Scientist: The target is an AP2/ERF domain-containing protein from Cyanophyceae, possibly just one domain of it, and the design is a 73-residue minibinder.

The target's sequence: MKTVDLTQGQTAIVDNEVFEAVNRWKWHYNKGYAVSDISYVGCDGRRGIHKIYMHRWVLDSFYNIRIGGLQVDHINGVKTDNRLVNLRVVTSQQNRFNTNQPRNNTSGFKGVSFDKAVGKYGAWIKHDGRKHFLGYYCFVEEVALAYNQAALKYHGEYARLNEV

The starting binder: MNPFLEIGMETNFQLMEMAVEKGDPARFRNKIYGAMFLAQDMEVFKEKLRKLSDKIEDEEFKGYIEEALDELN

Predicted starting complex, target first:
């Protein structure tokens, strides 16, 4: 495991493989969580600030465990211990019987999903039985490019590519 | 290092080059921050931006690279 410095003299704990990916941002200790405010530029070319929670980013973006609108809990109760073994996806207290909603790919492209909260398309590729995150993109043809580059690298010349 | 995030970062650099070719500065600016979001080594990311800037003649596109580099100091 490795530690990431936070504000207020606090530290977060992450898996070794996660460290370089998260340590590029400044992290703040906020109500027990590791939180960062990062700059982004929207599809309209305008700059904004996006708040990220380390535990959610680690699960969703690094380990590619879909969380959607669900909460992520810390098994040992330490909200700065963001190792994979300490994180679990939990249902809302009110809606646990609705867990079987089907997933829809509305774009028709492989490895594409629209994220309404971000307002962009997420690009994903399945490799060794796991989904892997390739980023957010404004247009489906950009997602197709990201998918195709990953597919060529990991599936070779026999990859089934998205038509763009 | 997550190799899939690296692929995503490199895809955004290709999209930056395409945006320069198309004369689309809004998309160019968007792709800089898209790559930044996926970058795992910020010094490598800065170096890739500087190398791209050296290839660009248009001052508006260069200005967006400098904006991103200034934010990262």
């Amino acid at each position: 495991m490795k530690t990431v410095d936070l504000t207020q003299g606090q530290t977060a704990i992450v898996d070794n493989e996660v460290f370089e990916a998260v340590n590029r941002w400044k992290w703040h200790y906020n109500k027990g969580y590791a939180v960062s405010d990062i700059s982004y530029v929207g599809c309209d070319g305008r700059r904004g600030i996006h708040k990220i929670y380390m535990h959610r980013w680690v699960l969703d973006s690094f380990y590619n465990i879909r969380i959607g609108g669900l909460q992520v809990d810390h098994i040992n109760g330490v909200k700065t211990d963001n190792r994979l073994v300490n994180l679990r996806v939990v249902t809302s207290q009110q809606n646990r019987f609705n867990t079987n909603q089907p997933r829809n790919n509305t774009s028709g492209f492989k490895g594409v999903s629209f994220d309404k909260a971000v307002g962009k398309y997420g690009a994903w590729i399945k490799h060794d039985g796991r989904k892997h995150f390739l980023g957010y993109y404004c247009f489906v043809e950009e997602v197709a490019l990201a998918y195709n580059q990953a597919a060529l690298k990991y599936h070779g010349e026999y990859a089934r590519l998205n038509e763009v | 290092m997550n190799p899939f995030l690296e692929i995503g970062m490199e895809t955004n650099f290709q999209l930056m080059e395409m945006a320069v070719e198309k004369g689309d500065p809004a998309r160019f600016r968007n792709k800089i921050y898209g790559a930044m979001f996926l970058a795992q080594d910020m010094e490598v990311f800065k170096e890739k931006l500087r190398k791209l800037s050296d290839k660009i003649e248009d001052e508006e596109f260069k200005g967006y690279i400098e904006e991103a580099l200034d934010e990262l100091n």

What is the site like?

Colleague: It spans helices, strands and loops, mixing aromatic, aliphatic and charged side chains. The binder meets it mainly with its first two helices. All the structures and outcomes here are computed predictions, untested by experiment.

Scientist: Take the candidate T11Q+R27L. How does it do?

Colleague: It comes out far behind in the prediction. In the baseline, the binder's Thr11 lies against the target's Leu145 and Ala146 and hydrogen-bonds to Gln149. Binder Arg27 rests on the target's Phe139 and forms a salt bridge with Glu142. Leucine cannot make that bridge, and glutamine may be too long for threonine's place, but the candidate has no reliable pose to check this against.

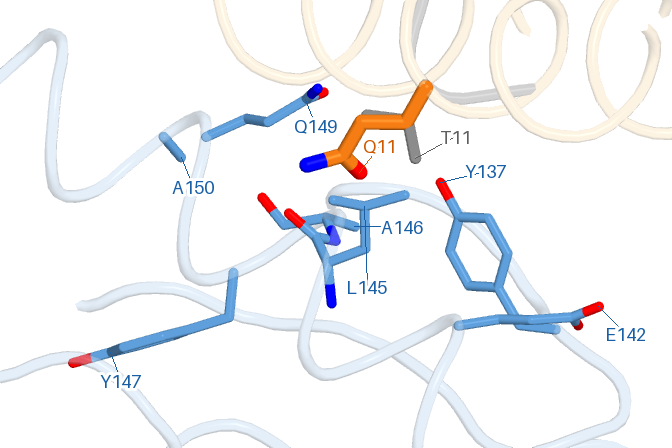
T11Q is overlaid on the earlier design's pose near target Leu145, Ala146 and Gln149, with the old side chain gray, the new one orange and target residues blue. In every panel, a dashed line is a polar contact in that particular model; the text goes by what most predictions agree on, which may be fewer bonds.

Scientist: What about F37M+L38I, in helix 2?

Colleague: That one falls behind. Binder Phe37 nestles among the target's Trp25, Ile38, Trp57, Phe133 and Tyr136, whereas methionine keeps only the backbone hydrogen bond to target Arg24. Binder Leu38 sits against the target's Phe133 and Gly135, which isoleucine merely grazes. Both mutations give up packing, so either could be responsible.

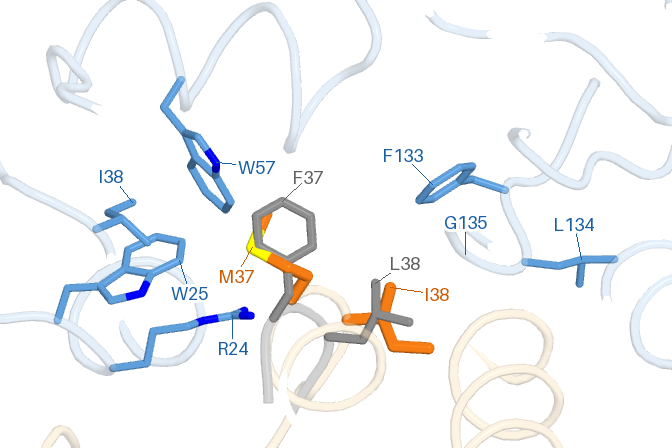
F37M+L38I is shown with target Trp25, Trp57, Phe133 and Gly135.

Scientist: And I7V+T11M, in helix 1?

Colleague: The prediction puts it far behind, with no dependable pose. Binder Ile7 normally fits against the target's Gln149, Ala150, Lys153 and Tyr154. Valine would fill less of that space, while methionine at 11 adds length and drops the hydroxyl. Both large setbacks replace Thr11, which hints that its compact shape matters, though neither isolates it.

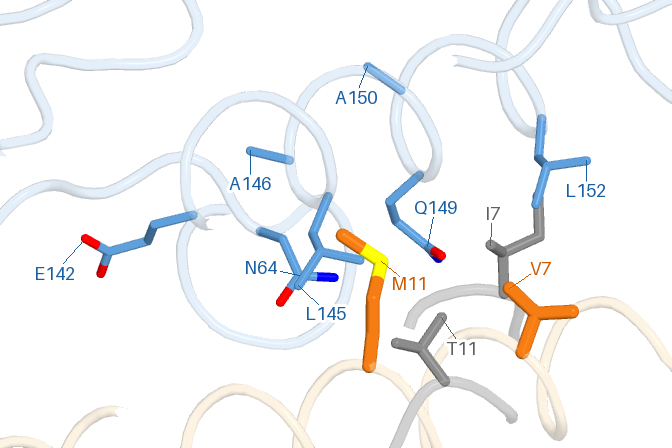
I7V+T11M is shown near target Leu145, Ala146, Gln149 and Ala150.

Scientist: How does F37Y+E71L fare?

Colleague: It comes out ahead in the prediction and becomes the baseline. Binder Tyr37 keeps most of phenylalanine's packing, reaches the target's Phe114 and now hydrogen-bonds to Trp57. In helix 4, Leu71 simply leans on target Arg47, giving up glutamate's salt bridge there and its hydrogen bond to Ser39. An aromatic ring with a polar tip plausibly suits the pocket around 37, but the mutations share the credit.

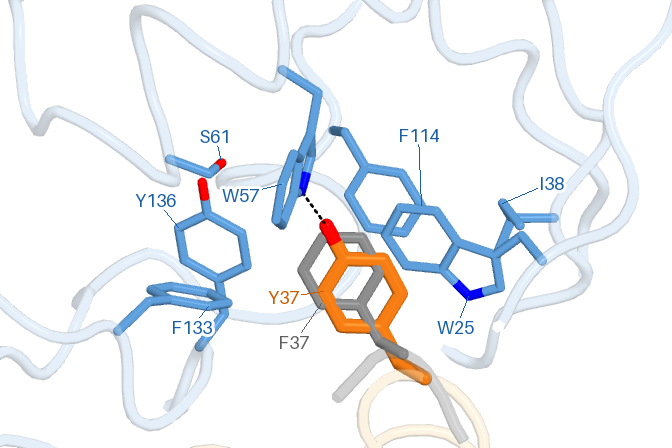
F37Y is shown among target Trp25, Trp57, Phe114, Phe133 and Tyr136.

Scientist: With both carried forward, what does L5Y+L71Q do?

Colleague: It lands behind the baseline. Binder Leu5 only skims the target's Ala21 and Phe133, while tyrosine presses against Phe133 and Ser61 and hydrogen-bonds to the Ser61 backbone. Binder Gln71 trades packing on target Arg47 for a hydrogen bond to Ser39. These look like gains, so the contacts don't explain the result.

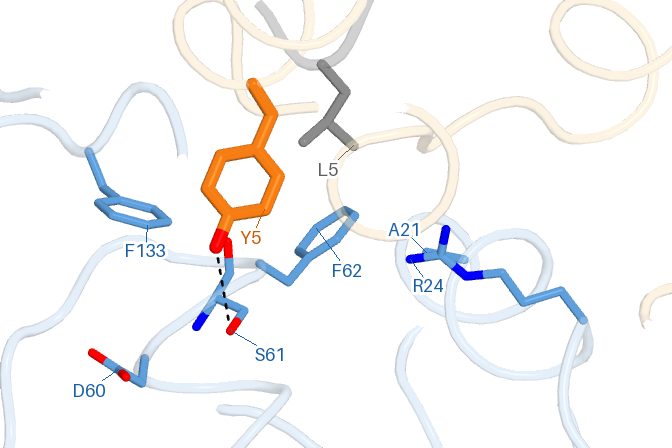
L5Y is shown beside target Ala21, Ser61 and Phe133.

Scientist: What happens with P3E+Q40H?

Colleague: This candidate ends up far behind. At the start of helix 1, Glu3 keeps proline's contact with the target's Tyr154 and adds a hydrogen bond to it. In the loop after helix 2, Gln40 rests on target Arg24, but histidine leaves it and just brushes Glu20. Losing that contact or proline's rigidity may hurt, though the size of the drop is hard to account for.

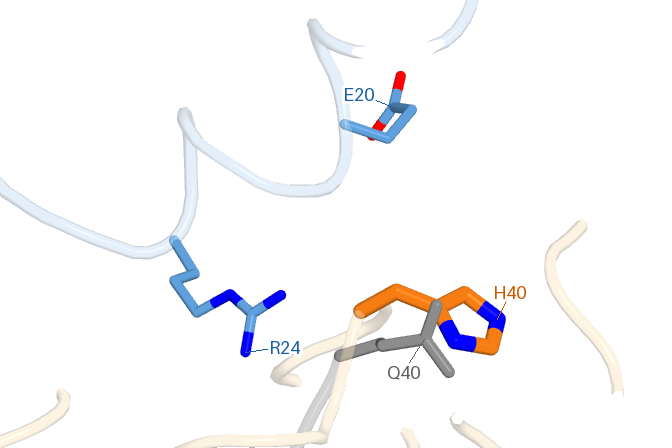
Q40H is shown with target Glu20 and Arg24.

Scientist: Is F4W+L5I any different?

Colleague: It is behind in the prediction too, by less. Binder Phe4 occupies a pocket formed by the target's Ile125, His127, His132, Leu134 and Tyr154. Tryptophan keeps those neighbors, reaches Ala150 and hydrogen-bonds to His132, while binder Ile5 settles onto target Phe133. A larger ring evidently fits, but the extra contacts bring no predicted benefit.

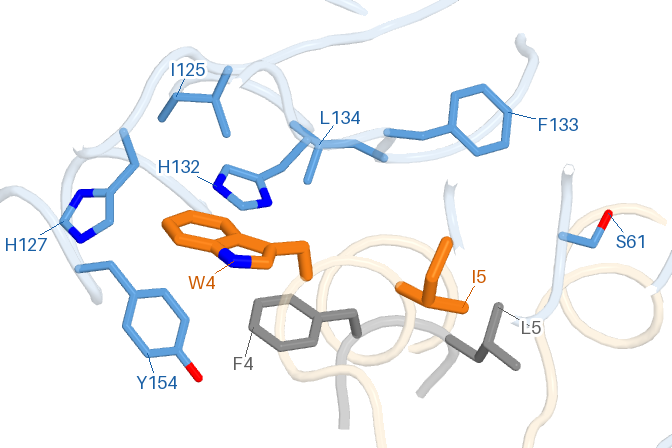
F4W+L5I is shown with target Ile125, His127, His132, Phe133 and Tyr154.

Scientist: And I7F+N30R?

Colleague: It comes out behind. Binder Phe7 retains the target's Gln149, Ala150 and Lys153 but loses Tyr154. In helix 2, Asn30 hydrogen-bonds to the backbone of target Val41, Gly42 and Val118, and arginine exchanges these for a bond to the Cys43 backbone. Both new side chains may be too bulky to reproduce the original fit.

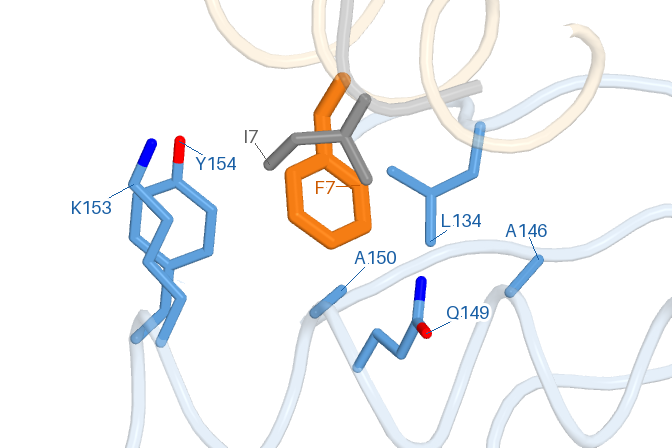
I7F is shown against target Gln149, Ala150, Lys153 and Tyr154.

Scientist: Where does A26I+L71F end up?

Colleague: Behind the baseline. Binder Ala26 hardly reaches the target's Asp44 and Gly45, and isoleucine gets no better purchase. Binder Phe71 lies on target Ser39 instead of Arg47. The added hydrophobic bulk seems to find no pocket to bury itself in.

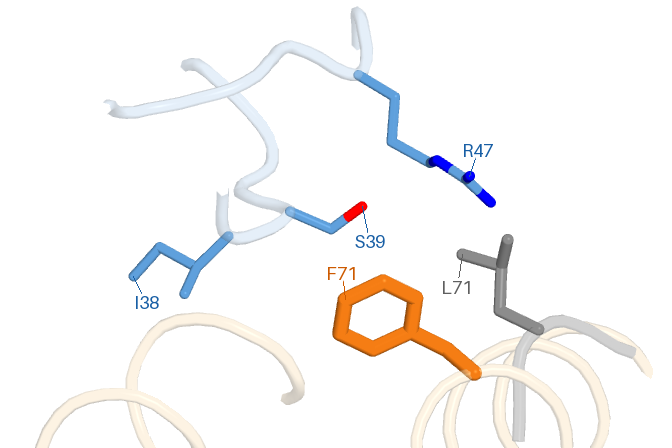
L71F is shown near target Ile38, Ser39 and Arg47.

Scientist: What do you get for F4M+R29K?

Colleague: A candidate that is far behind in the prediction. Binder Met4 touches the same pocket residues as phenylalanine, though with a flexible chain. In helix 2, Lys29 keeps arginine's hydrogen bond to the target's Gly45 backbone but packs against Gly45 in place of Val41. Elsewhere, binder Tyr37 loses its bond to target Trp57, and binder Leu71 leaves target Arg47. The cost may therefore be spread across the interface.

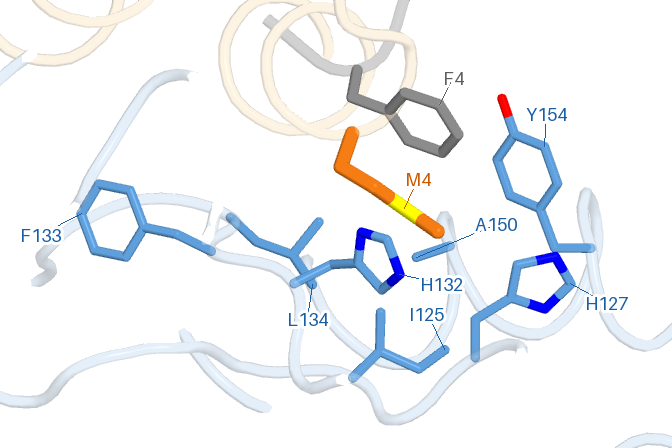
F4M is shown among target Ile125, His127, His132, Leu134 and Tyr154.

Scientist: How about A26T+Y33W?

Colleague: The prediction places it behind. Binder Thr26 still makes only glancing contact. Binder Tyr33 lies along the target strand from Ser39 to Val41, whereas tryptophan holds only Tyr40. Hydrogen bonds from binder Asn30 to target Gly42 and from binder Tyr37 to target Trp57 also disappear, suggesting that helix 2 sits differently.

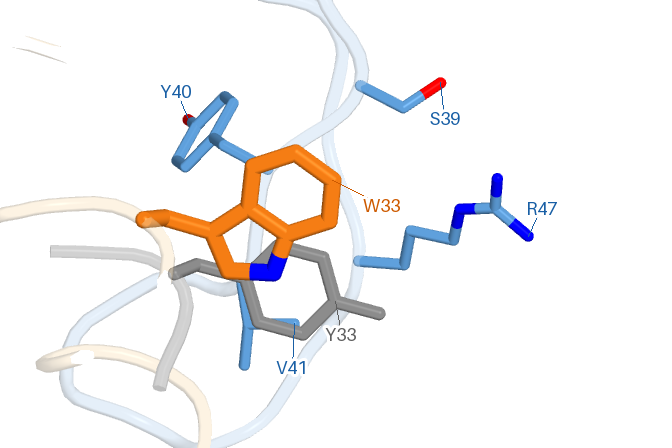
Y33W is shown beside target Ser39, Tyr40 and Val41.

Scientist: And F4A+A39Q?

Colleague: That pair trails the baseline. Of phenylalanine's pocket, binder Ala4 reaches only the target's His132, and binder Ile7 slips off target Tyr154. In the binder's loop, Gln39 hydrogen-bonds to the backbone of target Arg24, which alanine hardly touches. That probably cannot make up for a largely empty pocket.

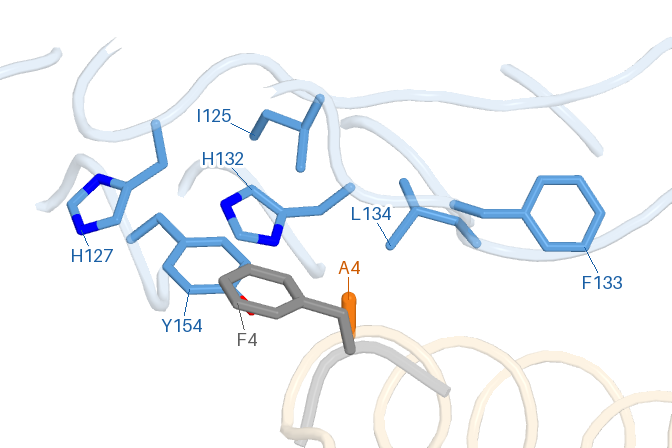
F4A is shown with target Ile125, His127, His132, Leu134 and Tyr154.

Scientist: What is the outcome for F4Y+L71E?

Colleague: It comes out behind in the prediction. Binder Tyr4 has the same packing partners as phenylalanine, and binder Glu71 recovers its hydrogen bond to target Ser39 and salt bridge with Arg47. Burying a hydroxyl without a partner could be costly at position 4, but the contacts show no clear cause.

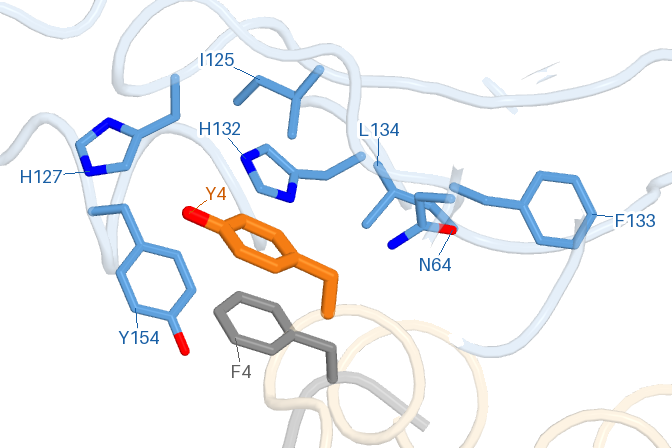
F4Y is shown among target Ile125, His127, His132, Leu134 and Tyr154.

Scientist: What does N12D+L71T give?

Colleague: It finishes behind. In helix 1, Asp12 hydrogen-bonds to the target's Tyr137, which asparagine only grazes, and binder Thr71 contacts target Ser39 in place of Arg47. However, binder Lys31 loses its salt bridge with target Glu142, and binder Tyr37 its backbone bond to target Arg24. Those losses may outweigh the gains.

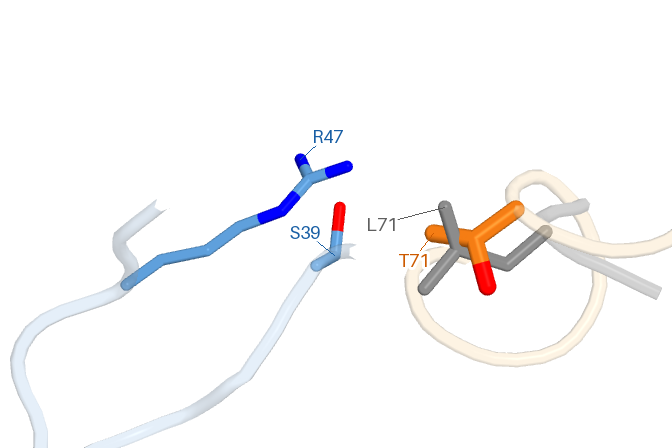
L71T is shown near target Ser39 and Arg47, with the old binder overlaid on the new pose.

Scientist: And R29S+N30D, in helix 2?

Colleague: The prediction puts it ahead, so both mutations join the baseline. Binder Ser29 stays against the target's Val41 and hydrogen-bonds to its backbone instead of Gly45's. Binder Asp30 gives up asparagine's backbone partners, lies against target Gly42 and Cys43, and forms a salt bridge with Lys120. That nearby positive charge may explain why aspartate suits a position where arginine did not, although neither appears alone.

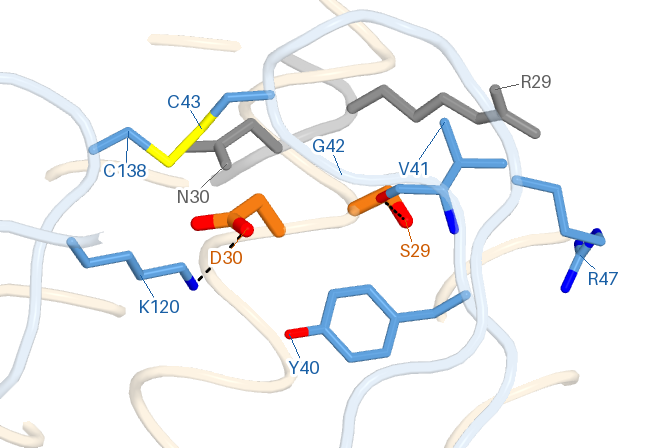
R29S+N30D is shown with target Val41, Gly42, Cys43 and Lys120.

Scientist: How does V44E+L71E compare with that baseline?

Colleague: It comes out ahead and is kept. Position 44, in binder helix 3, has no lasting target contact as valine or glutamate. Binder Leu71 by now only brushes target Ile38, while glutamate packs against it, and the binder's terminal Leu72 and Asn73 engage target Arg24. A better-seated tail may be the benefit. L71E also appears in the losing pair with F4Y, so its effect may depend on its surroundings.

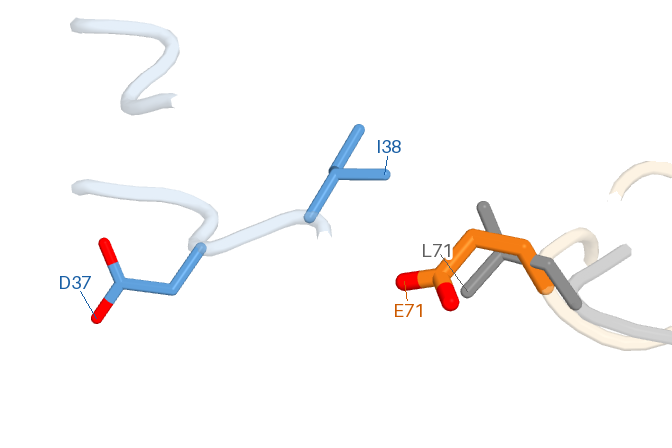
L71E is shown beside target Asp37 and Ile38.

Scientist: Which design is best overall?

Colleague: This last one, which is far ahead of the start and has a confidently predicted interface. It carries R29S+N30D+F37Y+V44E, with position 71 back at its original glutamate.

Its sequence: MNPFLEIGMETNFQLMEMAVEKGDPARFSDKIYGAMYLAQDMEEFKEKLRKLSDKIEDEEFKGYIEEALDELN

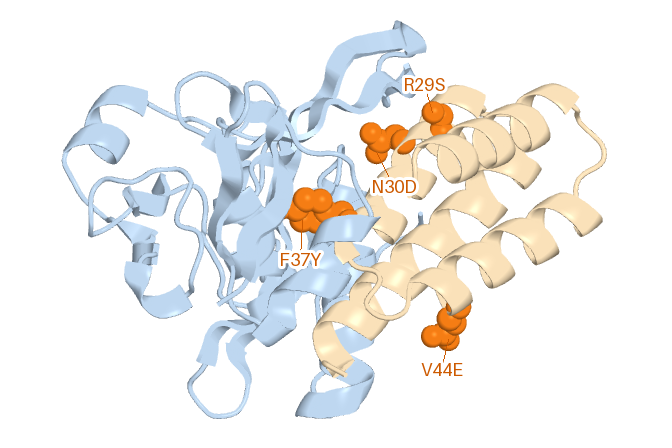
The final complex is shown with the target pale blue, the binder pale orange and side chains that differ from the start as orange spheres.

Scientist: So what does this target want from a binder?

Colleague: On helix 1, the predictions favor phenylalanine at 4 in the pocket by target His127 and Leu134, isoleucine at 7 against target Ala150 and Tyr154, and compact threonine at 11 over target Leu145 and Ala146.

On helix 2, they favor tyrosine at 37, which in the final model packs among target Trp57, Phe133 and Tyr136 and hydrogen-bonds to Asp60. Binder Leu38 covers target Phe133 to Gly135, and binder Tyr33 rests on target Ile38 and Tyr40. Complementary charges surround this core: binder Arg27 and Lys31 pair with target Glu142, and binder Asp30, next to a small polar Ser29, pairs with target Lys120.

The predictions discourage resizing the residues at binder positions 4, 7 and 11, dropping the ring at 37, and adding bulk at 26, 30 or 33. Since every mutation comes paired with another, these preferences are inferences, and an added contact alone is no assurance of better predicted binding.